The target is the DNA repair protein RecO.

Target sequence: MMAKAEGIIIRTTDYGETNKIVTLYTKEFGKIGLMARGAKKPKNTLSAVSHVLFYGLCLFSKGRGLGTLYQAETLNSFRTIREDIEKMGYAALILELTDRLTEEGQPTQGVFNLLRDILLLIEKGTDPAVLAAIYAMKMMPFAGISPELNKCVHCGNQHITYSFSISGGGFLCPNCQHTDEYALQLSPGVQKLLPIIKAVPLERLGKVSLKPKTIGEIESIIYAYYEQNAGIKLRSRHFLEQLSKFRTK

Starting nanobody, numbered sequentially along the chain: EVQLVESGGGLVQPGGSLRLSCAASGFFNISRLQIGWVRRAPGKGEELVARLIAAIDSTYYADSVKGRFTISADISKNTAYLQMNSLRVEDTAVYYCARVIGGRSSDYGLGIWGQGTLVTVSS

Here is the predicted structure of the unmutated complex.
Amino acid sequence: MMAKAEGIIIRTTDYGETNKIVTLYTKEFGKIGLMARGAKKPKNTLSAVSHVLFYGLCLFSKGRGLGTLYQAETLNSFRTIREDIEKMGYAALILELTDRLTEEGQPTQGVFNLLRDILLLIEKGTDPAVLAAIYAMKMMPFAGISPELNKCVHCGNQHITYSFSISGGGFLCPNCQHTDEYALQLSPGVQKLLPIIKAVPLERLGKVSLKPKTIGEIESIIYAYYEQNAGIKLRSRHFLEQLSKFRTK
Amino acid sequence: EVQLVESGGGLVQPGGSLRLSCAASGFFNISRLQIGWVRRAPGKGEELVARLIAAIDSTYYADSVKGRFTISADISKNTAYLQMNSLRVEDTAVYYCARVIGGRSSDYGLGIWGQGTLVTVSS
């Protein structure tokens, strides 16, 4: 019943006047719901830790239903993320996607480590848009929408040039373009980067800088792909699009 | 064309076993996509019985069949299977193989699906 686990709070919901229900994502127990009693009270010990993006070691009870959060000790406050509205926006998008793609009470191998490591890299200053794109691409298998990025999705042949078929789920060669009249034409950079973003191990990711136009094309493909193939429309993505309009042209 | 073809349905007594097959063809690739089994019983809505994401070795089973049914795949044949053991009368339904969309059993969609195969469990 009592358990201790490293976890990240990915969602909170107010419950009554003084409490919160927190959704904690853990490595060993997956996604779990916990009552955080008194979390809305100013002097309560849980009030400082019962927030989205909390990362630390949690003591809780686990049963068939809603558990109870007793204690939490912060391992990283993500101060750099919290102080930057763009980084916070990308962190929120990453957490939202994690929530939409995971089953409560069922750990999925590698997801916690990927989530934790992506957030730590954002905290250290690696480009959050690139990291969010990497996370979104690596999470596509958990939605059953893995794109074909090594060959034509229709005929299976390799080519030098492809378009991208959202409905077909991957690259289309010139000979198969008739199968999707809405296939997206790709800049040579984006065509090269999509399979790299999918496959790159985080430990091999150095300092990465992509031109705004390039990352913008990649983002448009990824999130349209989620919407059309998984029915997942991310509210945090809309926020980030609105933010980019106020900061750049 | 039709890209998922079920087979293996039939009449079986309670406690018996059946193995359903779903041959995927053409554009549908089980090694890349999520596939599942959905059933419809008379007077009831559809129920997602099991689903598999072979690429990450991830399975889901409805509580009604957990421990009795096993979903699997043969990637080289692009074929999924549903092994149904300890069958009960309430398992009587038309079983459909389908593309499953989404990562949660409470929030999933269905893409293409086959014509179905009838499983009847009666003494």

All structures here, and all gains, losses and neutral effects, are computed rather than measured.

Is there any predicted binding benefit from methionine in place of Arg32 together with lysine in place of Ser105? The binder's Arg32, in CDR1, hydrogen-bonds to the backbone of target Ser146 and Gly169 and rests against Ser146 and Glu148. Ser105, in CDR3, hydrogen-bonds to target Glu103.

Result: None. The pair is a large predicted liability, and the variant has no reliable bound arrangement. Methionine's side chain cannot replace arginine's hydrogen bonds, a plausible cause, though either mutation could be responsible.

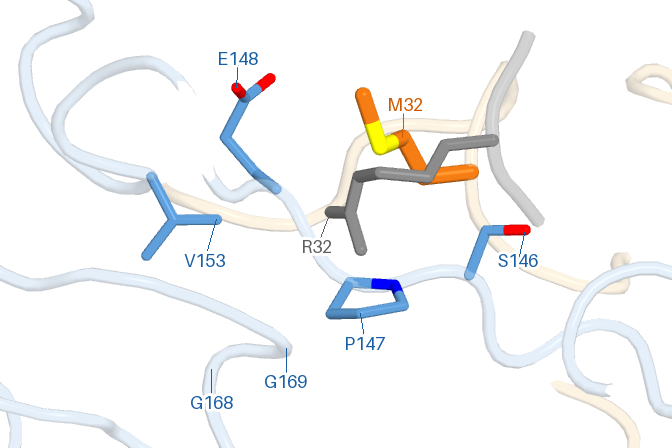
Methionine in place of Arg32, with the old side chain gray, the new one orange, and target residues including Ser146, Glu148 and Gly169 blue. The close-ups each come from a single predicted structure, whose polar contacts are dashed; the text goes by what most predictions agree on, which may be fewer bonds.

Do serine in place of Phe27 and threonine in place of Gln34 cost anything in modelled binding? Both sit in CDR1, where Phe27 leans on target His154 and Gln34 only grazes target Ala143 and Gly144.

Result: No cost; predicted binding holds. Ser27 brushes target Val153, and Thr34 brushes Pro141 and Gly144. Binder Arg99 gains a hydrogen bond to the Gly144 backbone, while Ile56 loses its packing against Pro141. These changes may offset each other, and neither mutation is kept.

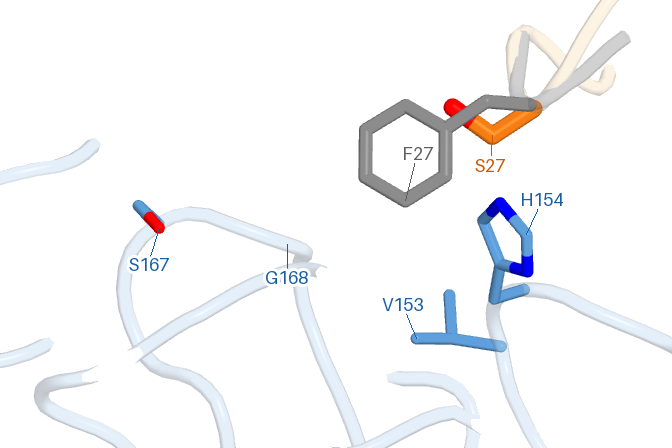
Serine in place of Phe27, with target Val153 and His154.

Is a variant with lysine in place of Arg104 predicted to bind less well than the working design? This CDR3 arginine hydrogen-bonds to the backbone of target Asp99 and lies against Arg100 and Thr102, close to the positive charges of Lys31 and Arg100.

Result: No, it is expected to bind about as well. Lysine preserves the hydrogen bond and packing and remains near target Lys31, so the two long, positive side chains seem interchangeable. Arg104 stays.

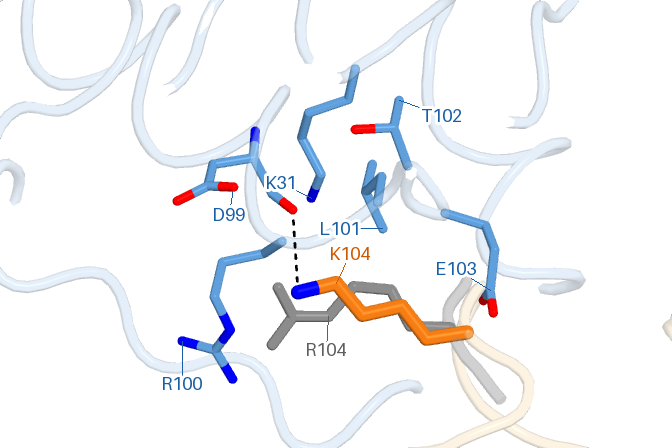
Lysine in place of Arg104, with target Lys31, Asp99, Arg100 and Thr102.

Say we put asparagine in place of Ser105, which hydrogen-bonds to target Glu103 through both backbone and side chain. Gain, loss, or no real change?

Result: No real change is predicted. Asn105 retains only the backbone bond, but neighbouring binder Ser106 picks up a hydrogen bond to Glu103, which may compensate. The starting sequence remains the working design.

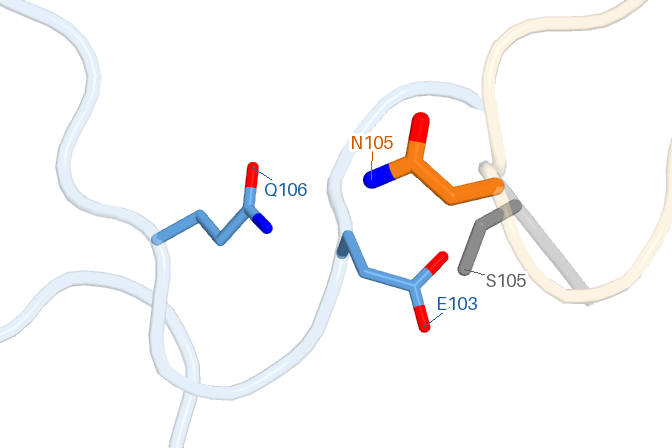
Asparagine in place of Ser105, with target Glu103 and Gln106.

Is tyrosine in place of Gly102, along with valine in place of Arg104, expected to hurt how the binder sticks? In CDR3, Gly102 skims target Phe142 and Ala143, while Arg104 reaches target Asp99, Arg100 and Thr102.

Result: Yes, the pair is predicted to hurt badly, leaving no trustworthy placement on the target. Tyrosine may be too bulky for glycine's space, and valine's side chain cannot hydrogen-bond to Asp99, but their effects cannot be separated.

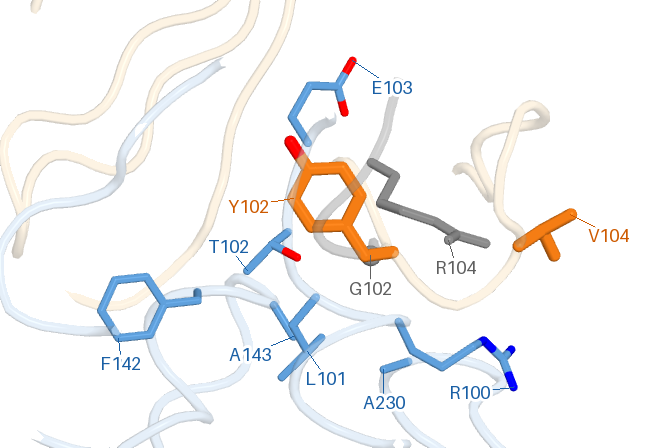
Tyrosine in place of Gly102 and valine in place of Arg104, overlaid on the earlier design's pose, with target Arg100, Thr102, Phe142 and Ala143.

Is predicted binding gained or reduced with lysine in place of Ile101? This CDR3 isoleucine sits against Ala230 in a target helix.

Result: Gained, by prediction, and Lys101 joins the working design. It keeps the Ala230 contact and hydrogen-bonds to the backbone of target Gln228. Lysine probably suits the spot by combining a greasy stem with a polar tip. Elsewhere, binder Arg32 and Gln34 gain backbone-to-backbone bonds with target Ser146 and Gly144 respectively, and Arg51 forms a salt bridge with target Glu103, while Ile53 loses its packing against target Phe142.

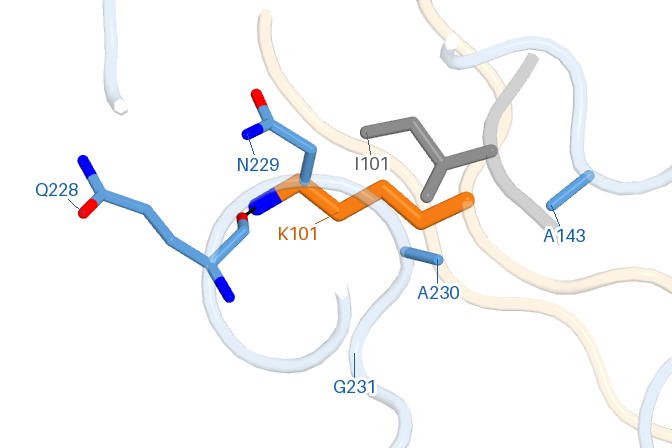
Lysine in place of Ile101, with target Gln228, Asn229 and Ala230.

Is there any computed binding benefit from leucine in place of Ile53? In the working design, this CDR2 residue rests on target Gly144.

Result: None. It is a predicted liability. Leucine touches target Phe142 and Ala143 as well as Gly144, but binder Gln34 loses its backbone bond to Gly144, Arg104 a salt bridge to target Asp99, and Ser105 its side-chain bond to target Glu103. Accommodating the differently branched side chain may nudge the other loops out of position.

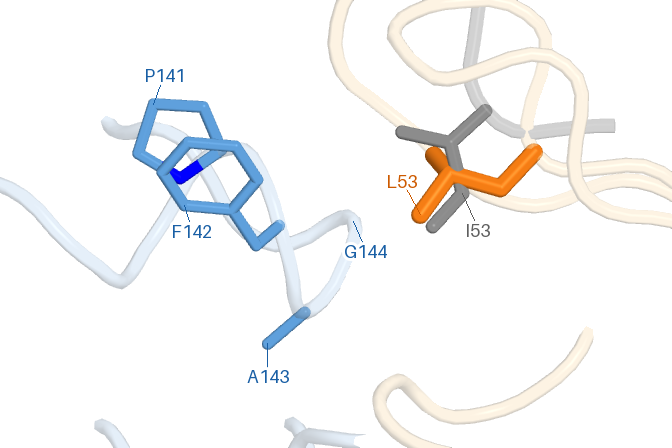
Leucine in place of Ile53, with target Phe142, Ala143 and Gly144.

Does phenylalanine in place of Ile56 cost anything in modelled binding? Ile56, also in CDR2, nestles against Pro141 and Phe142 on a target helix.

Result: Yes, predicted binding falls sharply, and no dependable complex emerges. Both side chains are hydrophobic, so the likely problem is the size and rigidity of the ring.

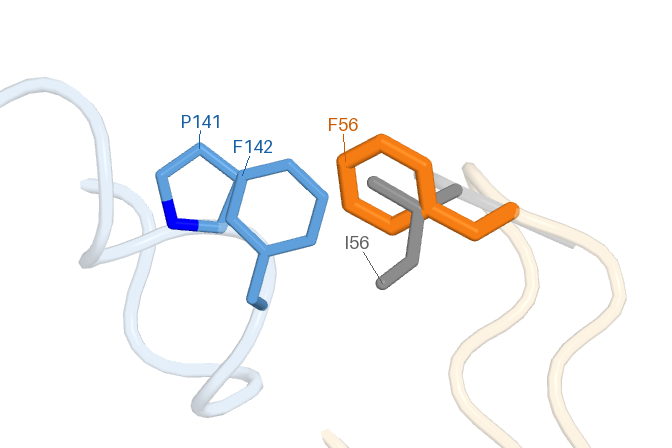
Phenylalanine in place of Ile56, with target Pro141 and Phe142.

Is a variant with proline in place of Ile53, the CDR2 contact with target Gly144, predicted to bind less well than the working design?

Result: Yes, far less well in the prediction, with its position on the target left uncertain. Proline restricts the backbone and may distort CDR2. Together with the leucine variant, this suggests that shape matters here beyond simply being nonpolar.

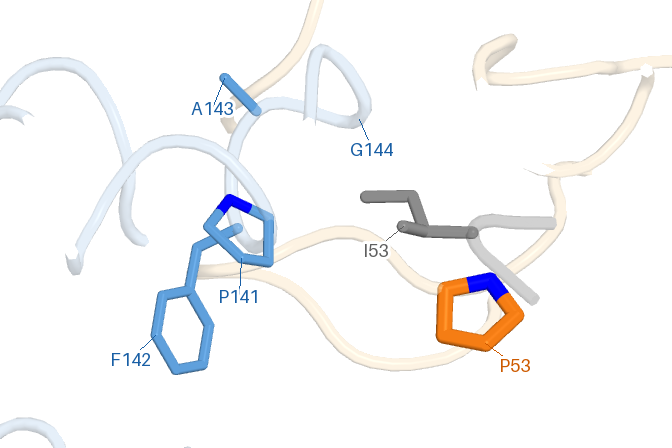
Proline in place of Ile53, overlaid on the earlier design's pose, with target Pro141 through Gly144.

Say we put valine in place of Gly103, a CDR3 residue in only glancing contact with target Arg100 through Glu103 and Phe142. Gain, loss, or no real change?

Result: A predicted gain, and Val103 is carried forward. It fits against target Leu101 and Ala143, probably filling a small hydrophobic space that glycine leaves empty. The gain comes despite the loss of binder Arg51's salt bridge to target Glu103.

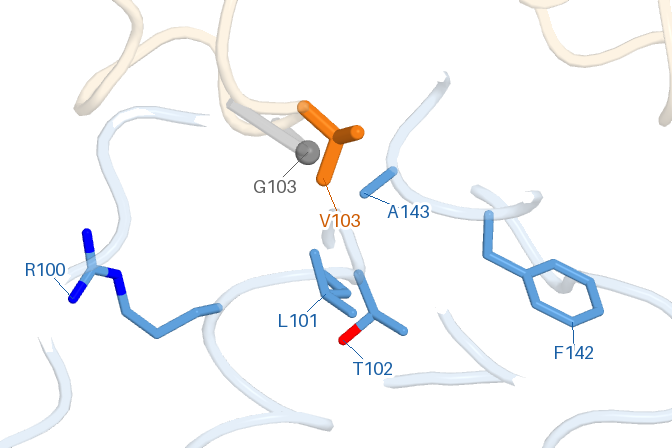
Valine in place of Gly103, with target Leu101, Phe142 and Ala143.

Is histidine in place of Arg32 expected to hurt how the binder sticks? The arginine still lies along target Ser146 and Glu148, pairs backbones with Ser146, and bonds through its side chain to the Ser146 and Gly169 backbone.

Result: Yes, it is predicted to hurt severely, and no convincing bound structure remains. Histidine is shorter and mostly uncharged, so it probably cannot bridge the same backbone groups. That reading also fits the earlier variant containing Met32.

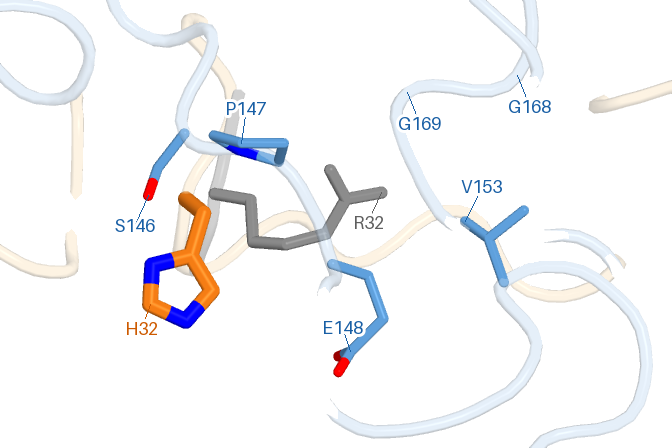
Histidine in place of Arg32, with target Ser146, Glu148 and Gly169.

Is predicted binding gained or reduced with tryptophan in place of Leu33 and serine in place of Gln34? In CDR1, Leu33 contacts target Ile145, and Gln34 pairs its backbone with that of target Gly144.

Result: Gained, as modelled, and both enter the working design. Trp33 keeps the Ile145 contact and extends to target Gly169 and Asn229. Ser34 retains the backbone bond and settles against Gly144, while binder Arg99 gains a hydrogen bond to the Asn229 backbone. A broad ring beside a small neighbour may cover this surface better, though the credit belongs to the pair.

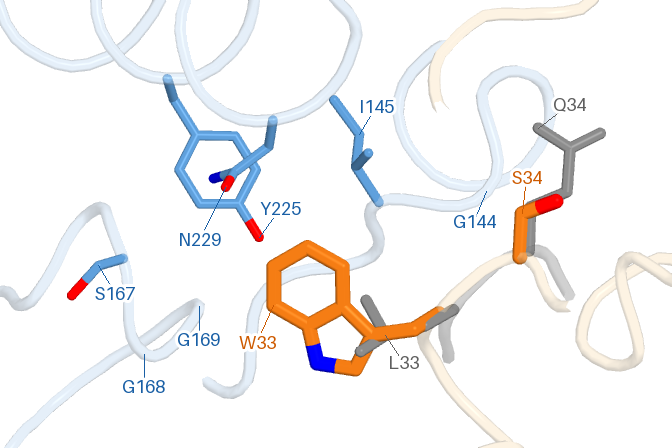
Tryptophan in place of Leu33 and serine in place of Gln34, with target Gly144, Ile145, Gly169 and Asn229.

Is there any predicted binding benefit from tyrosine in place of Arg104? The arginine now rests on target Thr102, still near the like charges of Lys31 and Arg100.

Result: None. It is a computed liability, so Arg104 stays. Tyrosine hydrogen-bonds to target Lys31 and the backbone of Asp99 and Thr102, and lies against Arg100, Thr102 and Glu103. Binder Trp33 also gains contacts with target Ser146 and Gly168. However, Val103 loses its packing against target Ala143, as does Arg99 against target Asn229. Those losses may matter, but the contacts do not readily explain the decline.

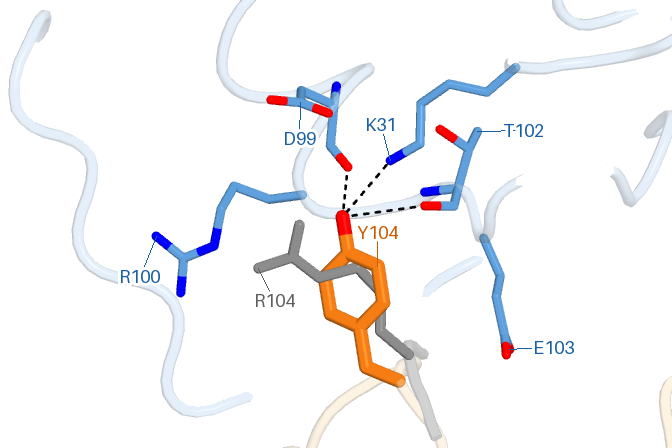
Tyrosine in place of Arg104, with target Lys31, Asp99, Arg100, Thr102 and Glu103.

Does asparagine in place of Trp33 cost anything in modelled binding? The tryptophan spans target Ile145, Gly169 and Asn229.

Result: Yes, a great deal of predicted binding is lost. Asn33 gives up that packing and merely grazes target Gly144. Since leucine and tryptophan both reach Ile145, the position appears to need hydrophobic bulk.

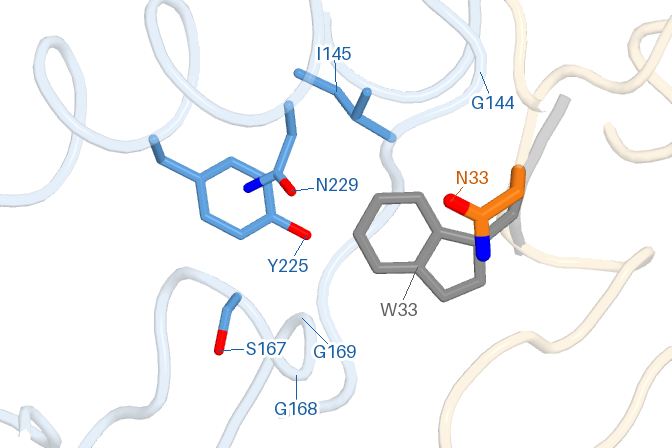
Asparagine in place of Trp33, with target Gly144, Ile145, Gly169 and Asn229.

The best design overall carries Trp33, Ser34, Lys101 and Val103. It is predicted to bind far better than the starting nanobody, with moderate confidence in the modelled interface.

Final sequence: EVQLVESGGGLVQPGGSLRLSCAASGFFNISRWSIGWVRRAPGKGEELVARLIAAIDSTYYADSVKGRFTISADISKNTAYLQMNSLRVEDTAVYYCARVKGVRSSDYGLGIWGQGTLVTVSS

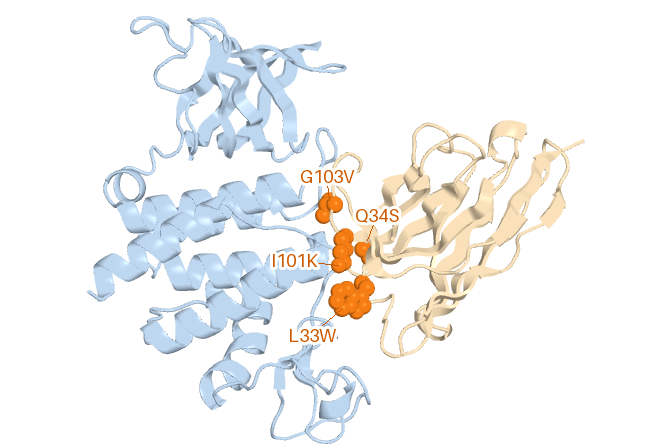
The final complex, with RecO pale blue, the nanobody pale orange, and side chains that differ from the start as orange spheres.

The predictions favor a binder that grips RecO's Gly144 to Ser146 loop and the nearby helices through snug packing and hydrogen bonds to the target backbone. In CDR1, that means arginine at 32 for its reach and a large hydrophobic residue at 33, with tryptophan beside Ser34 the best combination tried. In CDR2, isoleucine is preferred at both 53 and 56, against target Gly144, Pro141 and Phe142. In CDR3, they favor lysine at 101 to reach target Gln228 and a compact hydrophobe at 103 against target Leu101 and Ala143. Position 104 does best with a long, positive side chain despite the like charges nearby, while Ser105 and Asp107 provide polar links to target Glu103 and Arg100.

Binder positions 27 and 105 tolerate some change, at least in the starting design. The predictions argue against replacing Arg32, putting a small polar residue at 33, using leucine or proline at 53, adding an aromatic ring at 56 or 104, or combining Tyr102 with Val104. As Leu53 and Tyr104 show, a side chain can make more contacts and still lower predicted binding.